Target, ribonuclease VapC from Brevundimonas: MTAVIDASVLAKWFVEEDDTAAARRLQKLKLFAPDLLIVETTNVLWKKVRLGGFDSAFLAPAVRVMRHANLTLIDSLTLADRAVEIAVRLNHAVYDCYYLALAEQRNAPMVSADDRLGRKLAAAPGVTPAKIVGLAAFVADLSENHND

Starting design, an 89-residue minibinder: ELSDEEYEKYKKTILKLAKKLYKEYKKAGKKFTMNVFFKAFAKAAAKENLEEFEELAEDVDDEDEDVLADLETYASVGAAYFEDVQKKR

Predicted structure:
């Protein structure tokens, strides 16, 4: 089983939140993301460092862990034309639409812990065949239907 | 810099420590988090006591997927951290 993940999911590997265990279980899957994911996730961790919630000594190690993950990073340049088309039709920030473009290309769900883009996509049928699934729902389904 | 093969070797060794600490905290009814592991591991890594990790027994049941995912993440970050400590030496 494969999935496209965003920074709301990947950051939870390193920050203790209620759904961190669920996010960490995705490490067993073949994961895909635009390469901008690393930039976004690093910035999330840096914000946690400034607030005292993450030790700066482990910031660079955490970034290297992302490199060793079962995570294939796709050159965002190859997604740009399609991401722009989606962003225009959704009237939405273009960098989020790179994840949708990749999910469409890979015929795989986009898994996110933030439901805002999913609600917007549901209100605009026909923009993309890509599906967004919430982190908790995705992991629950994974546990029950592992046979597929 | 460590090769991918050396990194995986260190990760495997550090995972044994994480499993041992998890068992100890579970018996004590204490929460075992990434910060708890890192505090213990950073202290050991500063002393270059990797051999001490290699002697640790492994007795955590692998059936708990949530626990295994946590411990593997701790070991991955620990191995990357250990690489940084070795470079400063």
């Amino acid at each position: 089983m494969t999935a496209v993940i965003d920074a709301s999911v990947l950051a939870k590997w390193f920050v203790e939140e209620d759904d961190t265990a669920a996010a960490r279980r995705l490490q067993k899957l073949k994961l895909f993301a635009p390469d901008l994911l690393i930039v976004e996730t690093t910035n999330v961790l840096w914000k946690k460092v400034r607030l005292g919630g993450f030790d700066s000594a482990f910031l660079a190690p955490a970034v290297r862990v992302m490199r060793h993950a079962n995570l294939t990073l796709i050159d965002s340049l190859t997604l740009a034309d399609r991401a722009v088309e989606i962003a225009v039709r959704l009237n939405h920030a273009v960098y989020d639409c790179y994840y949708l473009a990749l999910a469409e290309q890979r015929n795989a769900p986009m898994v996110s812990a933030d439901d805002r883009l999913g609600r917007k996509l549901a209100a605009a049928p026909g923009v993309t065949p890509a599906k967004i699934v919430g982190l908790a729902a995705f992991v629950a389904d994974l546990s029950e239907n592992h046979n597929d | 810099e460590l090769s991918d093969e050396e990194y995986e070797k260190y990760k495997k060794t550090i995972l044994k420590l994480a499993k041992k600490l998890y068992k100890e905290y579970k018996k004590a009814g204490k929460k075992f988090t990434m910060n708890v592991f890192f505090k213990a591991f950073a202290k050991a890594a500063a002393k270059e006591n990797l051999e001490e990790f290699e002697e640790l027994a492994e007795d955590v049941d692998d059936e708990d997927e949530d626990v295994l995912a946590d411990l593997e993440t701790y070991a991955s970050v620990g191995a990357a951290y250990f690489e940084d400590v070795q470079k400063k030496r």

The site on the target is mostly helical. It combines hydrophobic residues (Phe14, Phe58, Pro61, Val65) with basic ones (Arg24, Arg25, Lys28, Arg64), along with His68 and a loop carrying Glu16. The binder meets it mainly through helix 4, with help from helices 1 and 2.

All structures and outcomes here are computed, not measured. Each round makes swaps in the binder and is compared with the template, the best design so far.

## Round 1: Tyr7Phe and Leu21Met

Tyr7Phe with Leu21Met is predicted to strengthen binding. Phe7 rests against target His68 as tyrosine did, so the hydroxyl seems dispensable, while position 21 stays off the interface. Binder Asp4 gains a hydrogen bond to His68, but other hydrogen bonds are lost, and the contacts offer no clear explanation. Both swaps enter the template.

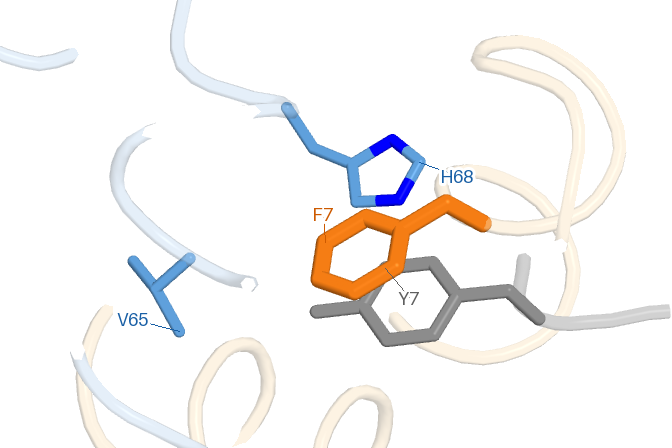
Tyr7Phe near Val65 and His68, with the old side chain gray, the new one orange and target residues blue. These views use one predicted model apiece and draw its polar contacts as dashes; a bond that most other predictions lack is treated as absent in the text.

## Round 2: Asp66Phe and Val77Thr

Asp66Phe and Val77Thr are predicted to weaken binding greatly. No reliable bound arrangement emerges. Asp66 had formed a salt bridge with target Arg25, and Val77 had lain against target Phe14. Losing that charge or adding a hydroxyl to a hydrophobic contact could each be costly. The template stays.

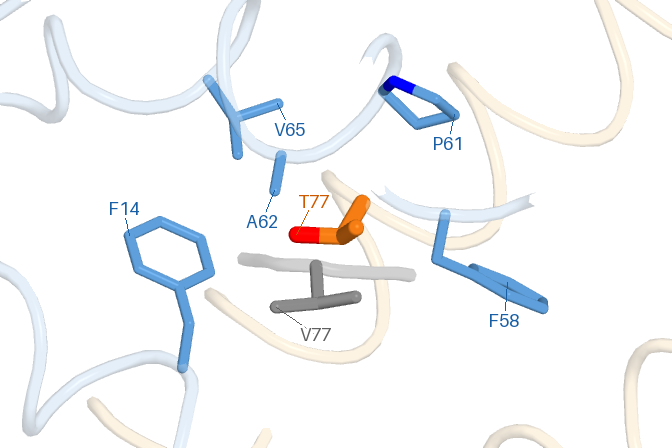
Val77Thr with target Phe14, Phe58 and Val65.

## Round 3: Thr33Tyr and Tyr74Glu

The prediction for Thr33Tyr with Tyr74Glu is very harmful, and the binder's placement becomes uncertain. Both original residues only grazed target Glu16, with Tyr74 also near target Arg24. A glutamate might be repelled by Glu16, though the bulkier residue 33 could also be responsible. Neither is kept.

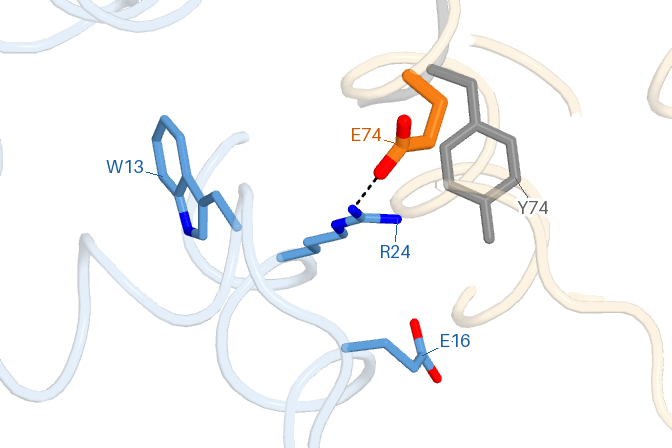
Tyr74Glu with target Trp13, Glu16 and Arg24.

## Round 4: Phe7Trp and Lys87Glu

Phe7Trp plus Lys87Glu is predicted to be harmless, with no real gain. The larger ring reaches target Val65 as well as His68, and Glu87 replaces a like-charge encounter with target Arg64 by a salt bridge. Loss of binder Asp4's hydrogen bond to His68 may offset these additions. The template is unchanged.

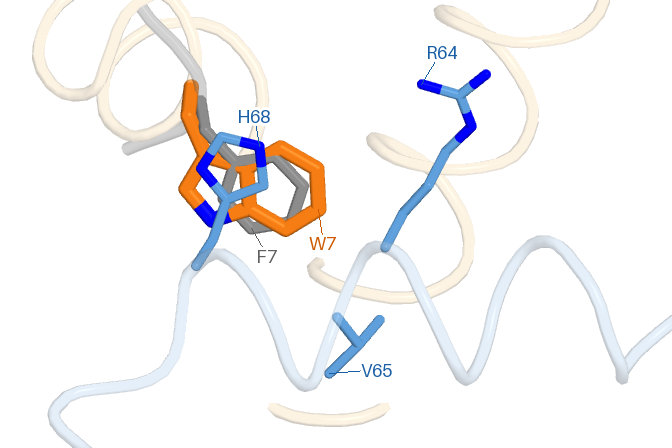
Phe7Trp with target Arg64, Val65 and His68.

## Round 5: Phe7Ser and Ala80Phe

Together, Phe7Ser and Ala80Phe are predicted to diminish binding. The complex cannot be modelled with confidence. Serine removes the ring that lay on target His68, and phenylalanine may be too bulky where alanine met target Pro61 and Arg64. Both are dropped.

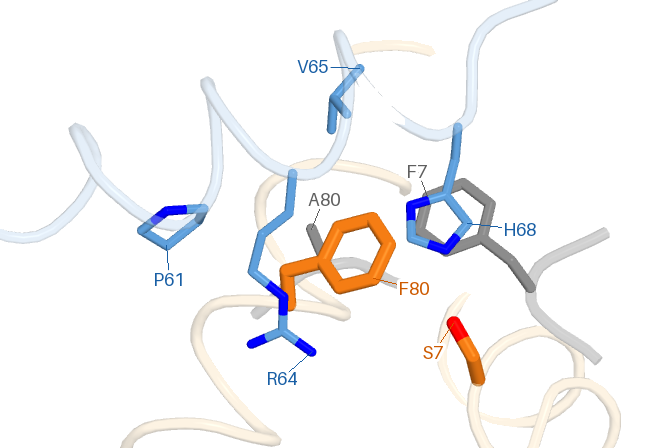
Ala80Phe and Phe7Ser with target Pro61, Arg64, Val65 and His68.

## Round 6: Lys87His

Lys87His leaves predicted binding about the same and is not adopted. Histidine removes the positive charge near target Arg64 but makes little contact. Together with round 4, this suggests that charge at position 87 matters little.

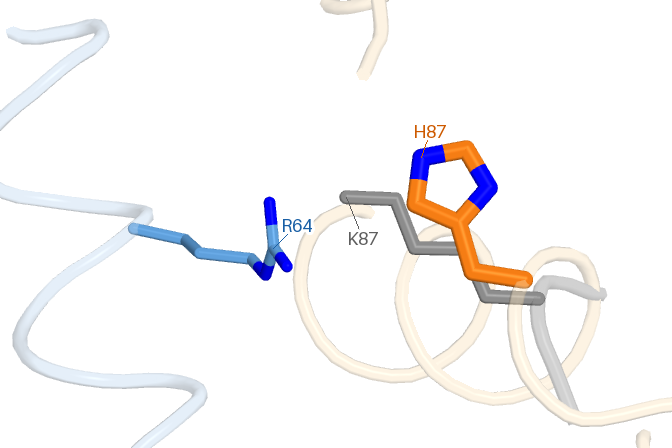
Lys87His beside target Arg64.

## Round 7: Phe38Asn

Phe38Asn is predicted to boost binding greatly. Asparagine in helix 2 still lies against target Phe58. Elsewhere, binder Thr33 and Thr73 settle against target Glu16 and Trp13, and Ala80 regains a backbone hydrogen bond to target Arg64, although some other contacts go. The smaller side chain may let the binder seat better, but the contacts hardly explain so large a gain. Asn38 joins the template.

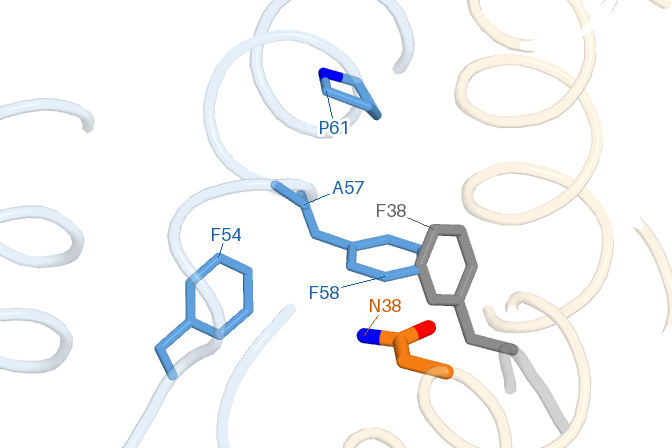
Phe38Asn with target Phe54, Ala57, Phe58 and Pro61.

## Round 8: Glu65Ser and Tyr81Val

Glu65Ser with Tyr81Val is predicted to be harmful. Serine gives up the salt bridge to target Arg25, while valine still meets target Phe58 and Pro61. The lost charge pair is the more visible cost, though the swaps are not tested separately. The template holds.

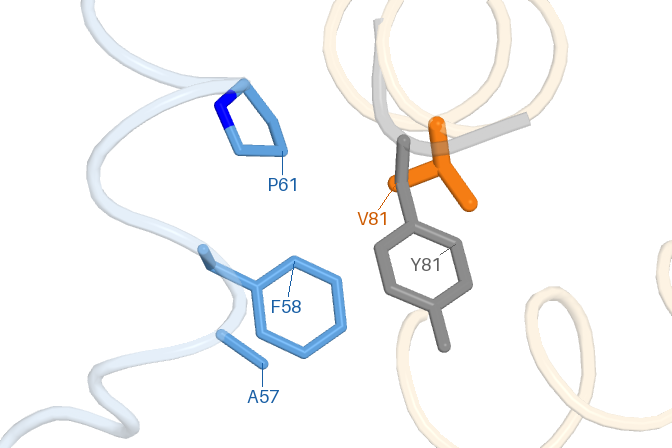
Tyr81Val with target Ala57, Phe58 and Pro61.

## Round 9: Ser3Lys and Tyr74Val

Predicted binding weakens with Ser3Lys and Tyr74Val. Tyr74 had packed against and hydrogen-bonded to target Arg24, which the short, nonpolar valine does not reach. Lys3 loses serine's faint contact with target His68, and binder Asp4 and Phe7 leave that histidine too. Either end could account for the result, and neither swap is retained.

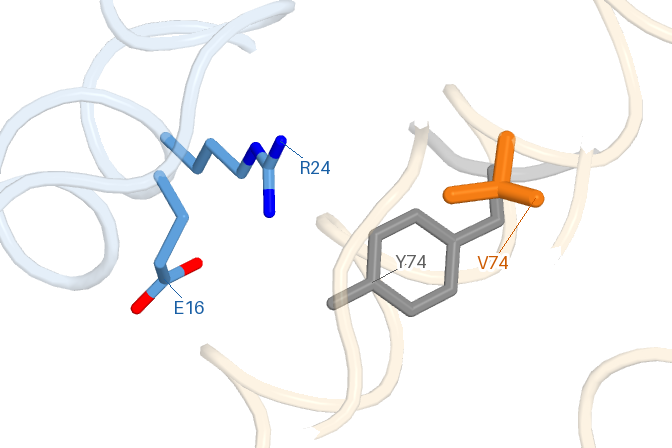
Tyr74Val with target Glu16 and Arg24.

## Round 10: Ala69Leu and Ser76Met

Ala69Leu and Ser76Met are predicted to be helpful. Alanine touched target Arg24 and Arg25, whereas leucine lies along Arg25 and Lys28, whose long carbon stems can accommodate a hydrophobic partner. Met76 keeps the contact with target Val65 and extends to His68. Binder Tyr74 also gains a hydrogen bond to target Glu16. Better packing plausibly explains the gain, and both swaps go into the template.

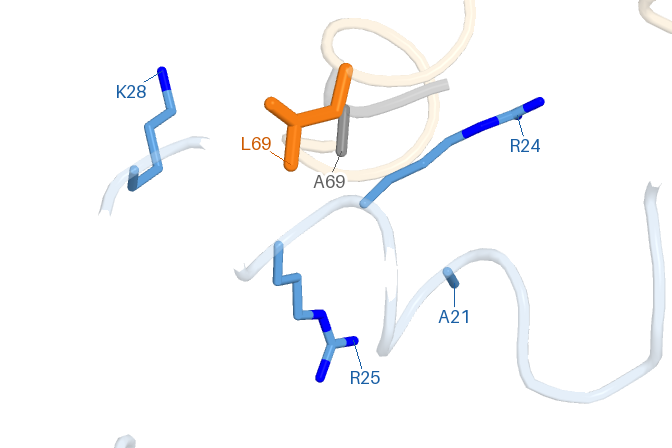
Ala69Leu with target Ala21, Arg24, Arg25 and Lys28.

## Round 11: Asp4Glu and Leu69Ala

Asp4Glu combined with Leu69Ala is predicted to diminish binding sharply. Alanine returns to target Arg24 and Arg25 and gives up Lys28, while Glu4 loses a marginal contact with target His68. The lost leucine packing looks the likelier cause, though it is not isolated. The template keeps Asp4 and Leu69.

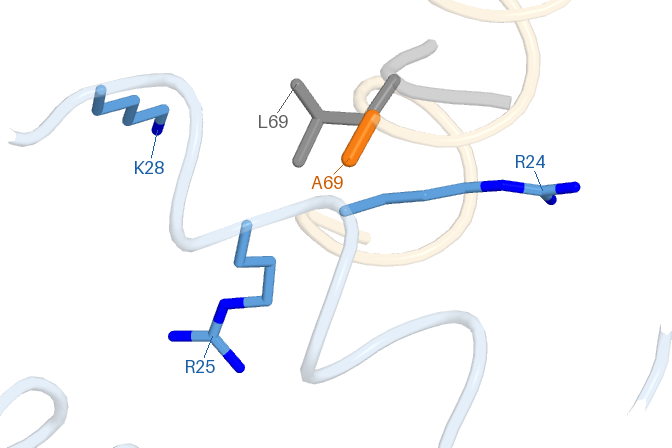
Leu69Ala with target Arg24, Arg25 and Lys28.

## Round 12: Leu69Gln and Tyr74Gln

Leu69Gln with Tyr74Gln is predicted to be very harmful. Gln69 keeps target Lys28 but lets go of Arg25, and Gln74 fails to replace tyrosine's hydrogen bond to target Glu16. Binder Met34 also loses its backbone bond to Glu16, and Phe7 leaves target His68, suggesting a wider disturbance. Both are discarded.

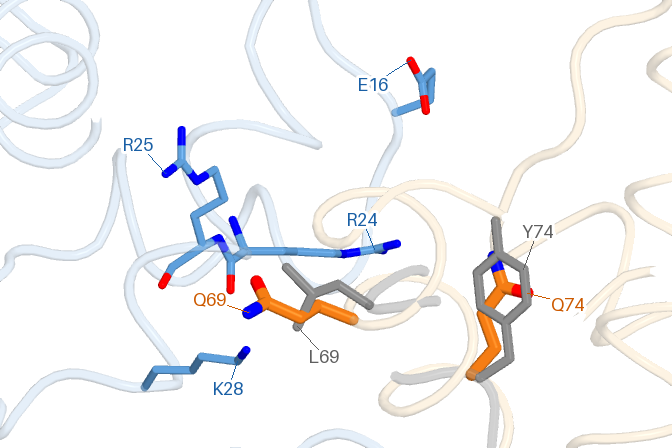
Leu69Gln and Tyr74Gln with target Glu16, Arg24, Arg25 and Lys28.

## Round 13: Leu69Gln and Tyr81Ser

Leu69Gln paired with Tyr81Ser is predicted to be harmless but no better, so the template stands. Here Gln69 trades target Arg25 and Lys28 for packing on Arg24 and a hydrogen bond to Gln27. Ser81 loses target Ala57 but still meets Phe58 and Pro61. Neither leucine nor this tyrosine appears essential, which points toward Tyr74Gln as the main problem in round 12.

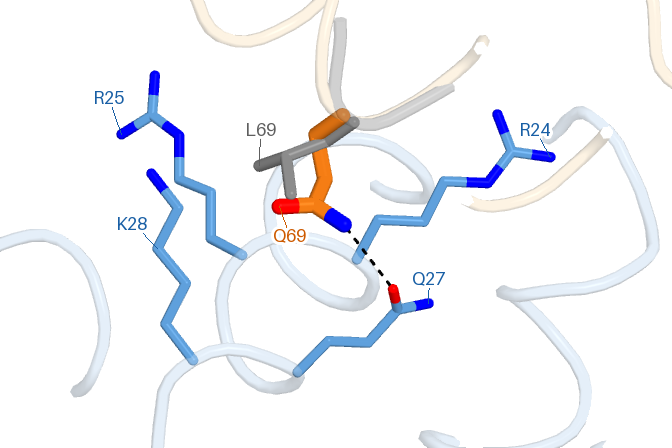
Leu69Gln with target Arg24, Arg25, Gln27 and Lys28.

## Round 14: Glu65Tyr and Leu69Glu

A large drop in binding is predicted for Glu65Tyr with Leu69Glu. Tyr65 loses glutamate's light contact with target Lys28. Glu69 lies among target Arg24, Arg25 and Lys28 without forming a salt bridge, and binder Asp66 loses its own to Arg25. An unpaired carboxylate may be costly even in this basic patch. The pair is set aside.

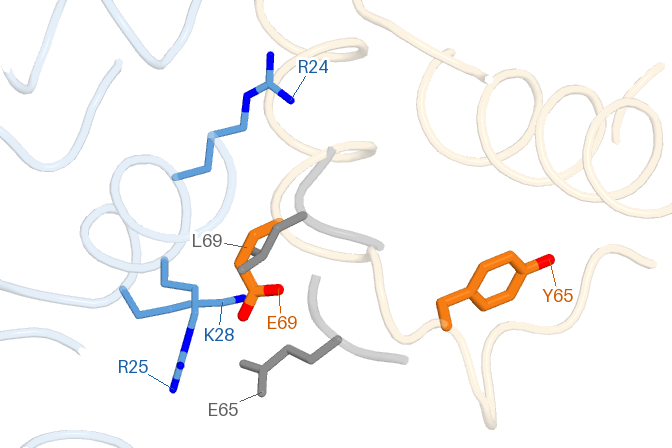
Leu69Glu and Glu65Tyr with target Arg24, Arg25 and Lys28.

## Round 15: Ala44Ile and Ala80Leu

Ala44Ile and Ala80Leu are predicted to strengthen binding. Position 44 makes no lasting target contact in either form. Leu80 keeps alanine's contact with target Pro61 and its backbone bond to Arg64, and adds packing against Arg64, Val65 and His68. Filling this space probably helps, although Ile44 might act through the binder's fold. The template takes both.

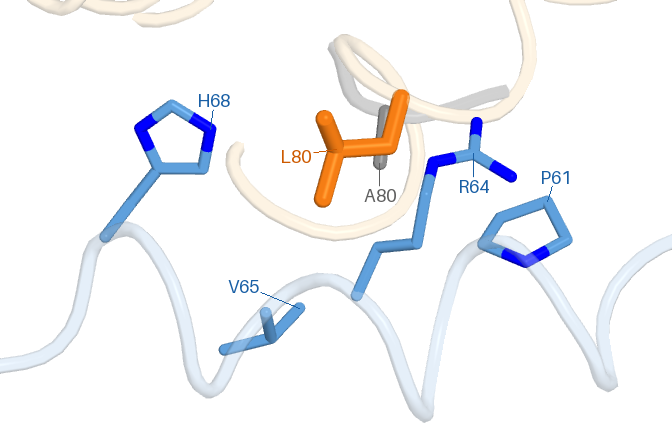
Ala80Leu with target Pro61, Arg64, Val65 and His68.

## Round 16: Thr33Asn and Asn35Lys

Thr33Asn with Asn35Lys is predicted to weaken binding. Asn33 sits more firmly against target Glu16 than threonine did. Lys35, however, loses asparagine's hydrogen bond to the backbone of target Gly53 and only brushes Glu16 and Gly52. That lost bond may contribute. Neither swap carries forward.

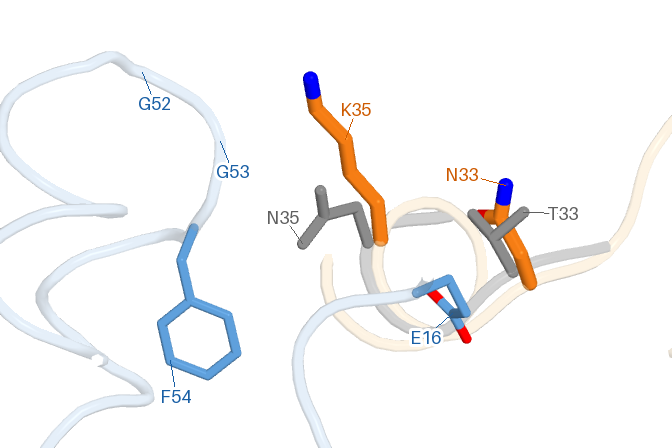
Asn35Lys and Thr33Asn with target Glu16, Gly52, Gly53 and Phe54.

## Round 17: Ala42Leu and Leu80Glu

Ala42Leu and Leu80Glu are predicted to diminish binding greatly. Leu42 meets target Phe58 as alanine did. Glu80 gains a salt bridge to target Arg64 but abandons Val65 and His68, and binder Glu1, Phe7 and Met34 lose contacts too. The charge may be a poor trade for hydrophobic packing, or Leu42 may crowd the interface. The template is retained.

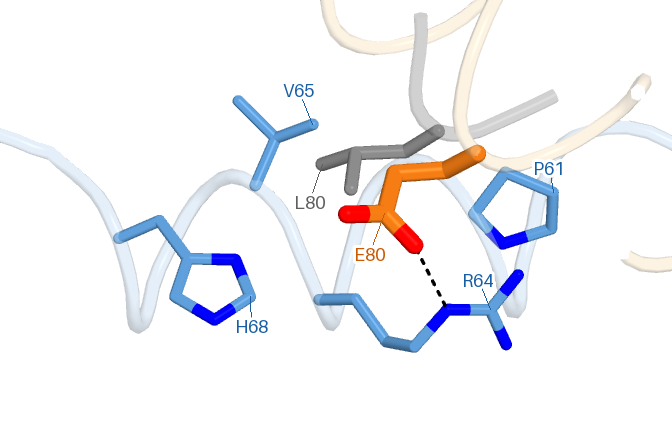
Leu80Glu with target Pro61, Arg64, Val65 and His68.

## Round 18: Asp4Glu and Thr33Asn

Asp4Glu plus Thr33Asn is predicted to be harmful. The longer Glu4 now hydrogen-bonds to target His68, and Asn33 again presses closer to target Glu16. These added contacts do not explain the decline. Both are left out.

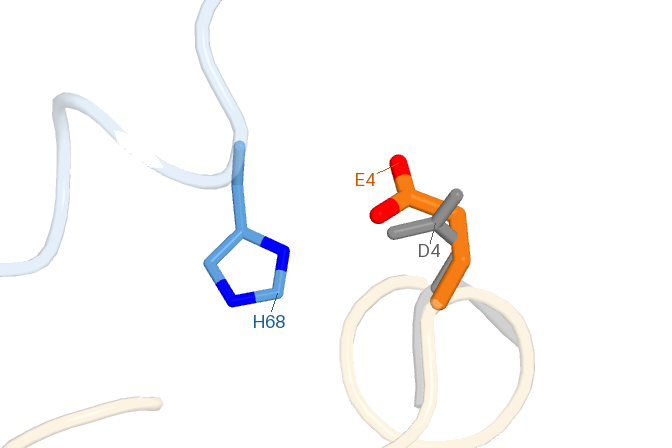
Asp4Glu beside target His68.

## Round 19: Thr33Asn

Thr33Asn alone is predicted to weaken binding and is not kept. Its closer contact with target Glu16 does not explain this, though threonine may suit the binder's loop better. This swap could account for the declines in rounds 16 and 18, leaving its partners' effects uncertain.

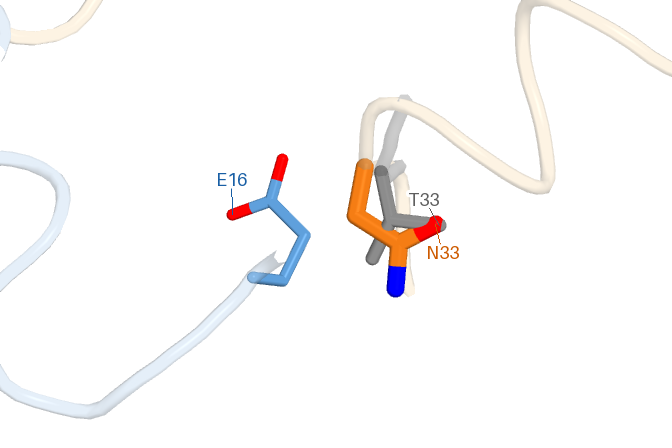
Thr33Asn beside target Glu16.

## The final design

The best design is the template from round 15: ELSDEEFEKYKKTILKLAKKMYKEYKKAGKKFTMNVFNKAFAKIAAKENLEEFEELAEDVDDEDEDVLLDLETYAMVGALYFEDVQKKR

It carries Tyr7Phe, Leu21Met, Phe38Asn, Ala44Ile, Ala69Leu, Ser76Met and Ala80Leu. It is predicted to bind far better than the start, and its interface is modelled with confidence.

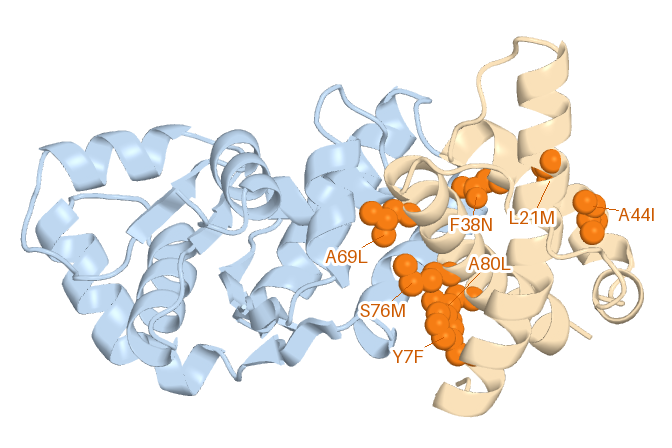
The final complex, with the target pale blue, the binder pale orange and changed side chains as orange spheres.

## What this target wants

The predictions favor hydrophobic side chains along binder helix 4: Leu80 among target Pro61, Arg64, Val65 and His68, Met76 on Val65, Val77 on Phe14, and Leu69 along Arg25 and Lys28, where glutamine can also serve. Acidic residues flank them, with binder Glu65, Asp66 and Asp70 pairing with target Lys28, Arg25 and Arg24, and Glu83 and Asp84 with Arg64.

They also favor an aromatic residue at binder position 7 against target His68, Tyr74 and the Met34 backbone bonding to target Glu16, and Thr33 in the loop. The clearest single preference is asparagine over phenylalanine at position 38, facing target Phe58. Positions 81 and 87 appear more tolerant.

The predictions argue against asparagine at 33. With less certainty, since these swaps came in pairs, they also discourage replacing Tyr74 or Glu65, placing alanine or glutamate at 69, and placing glutamate or phenylalanine at 80. Although the site is rich in basic residues, no design with a newly introduced acidic position is predicted to bind better.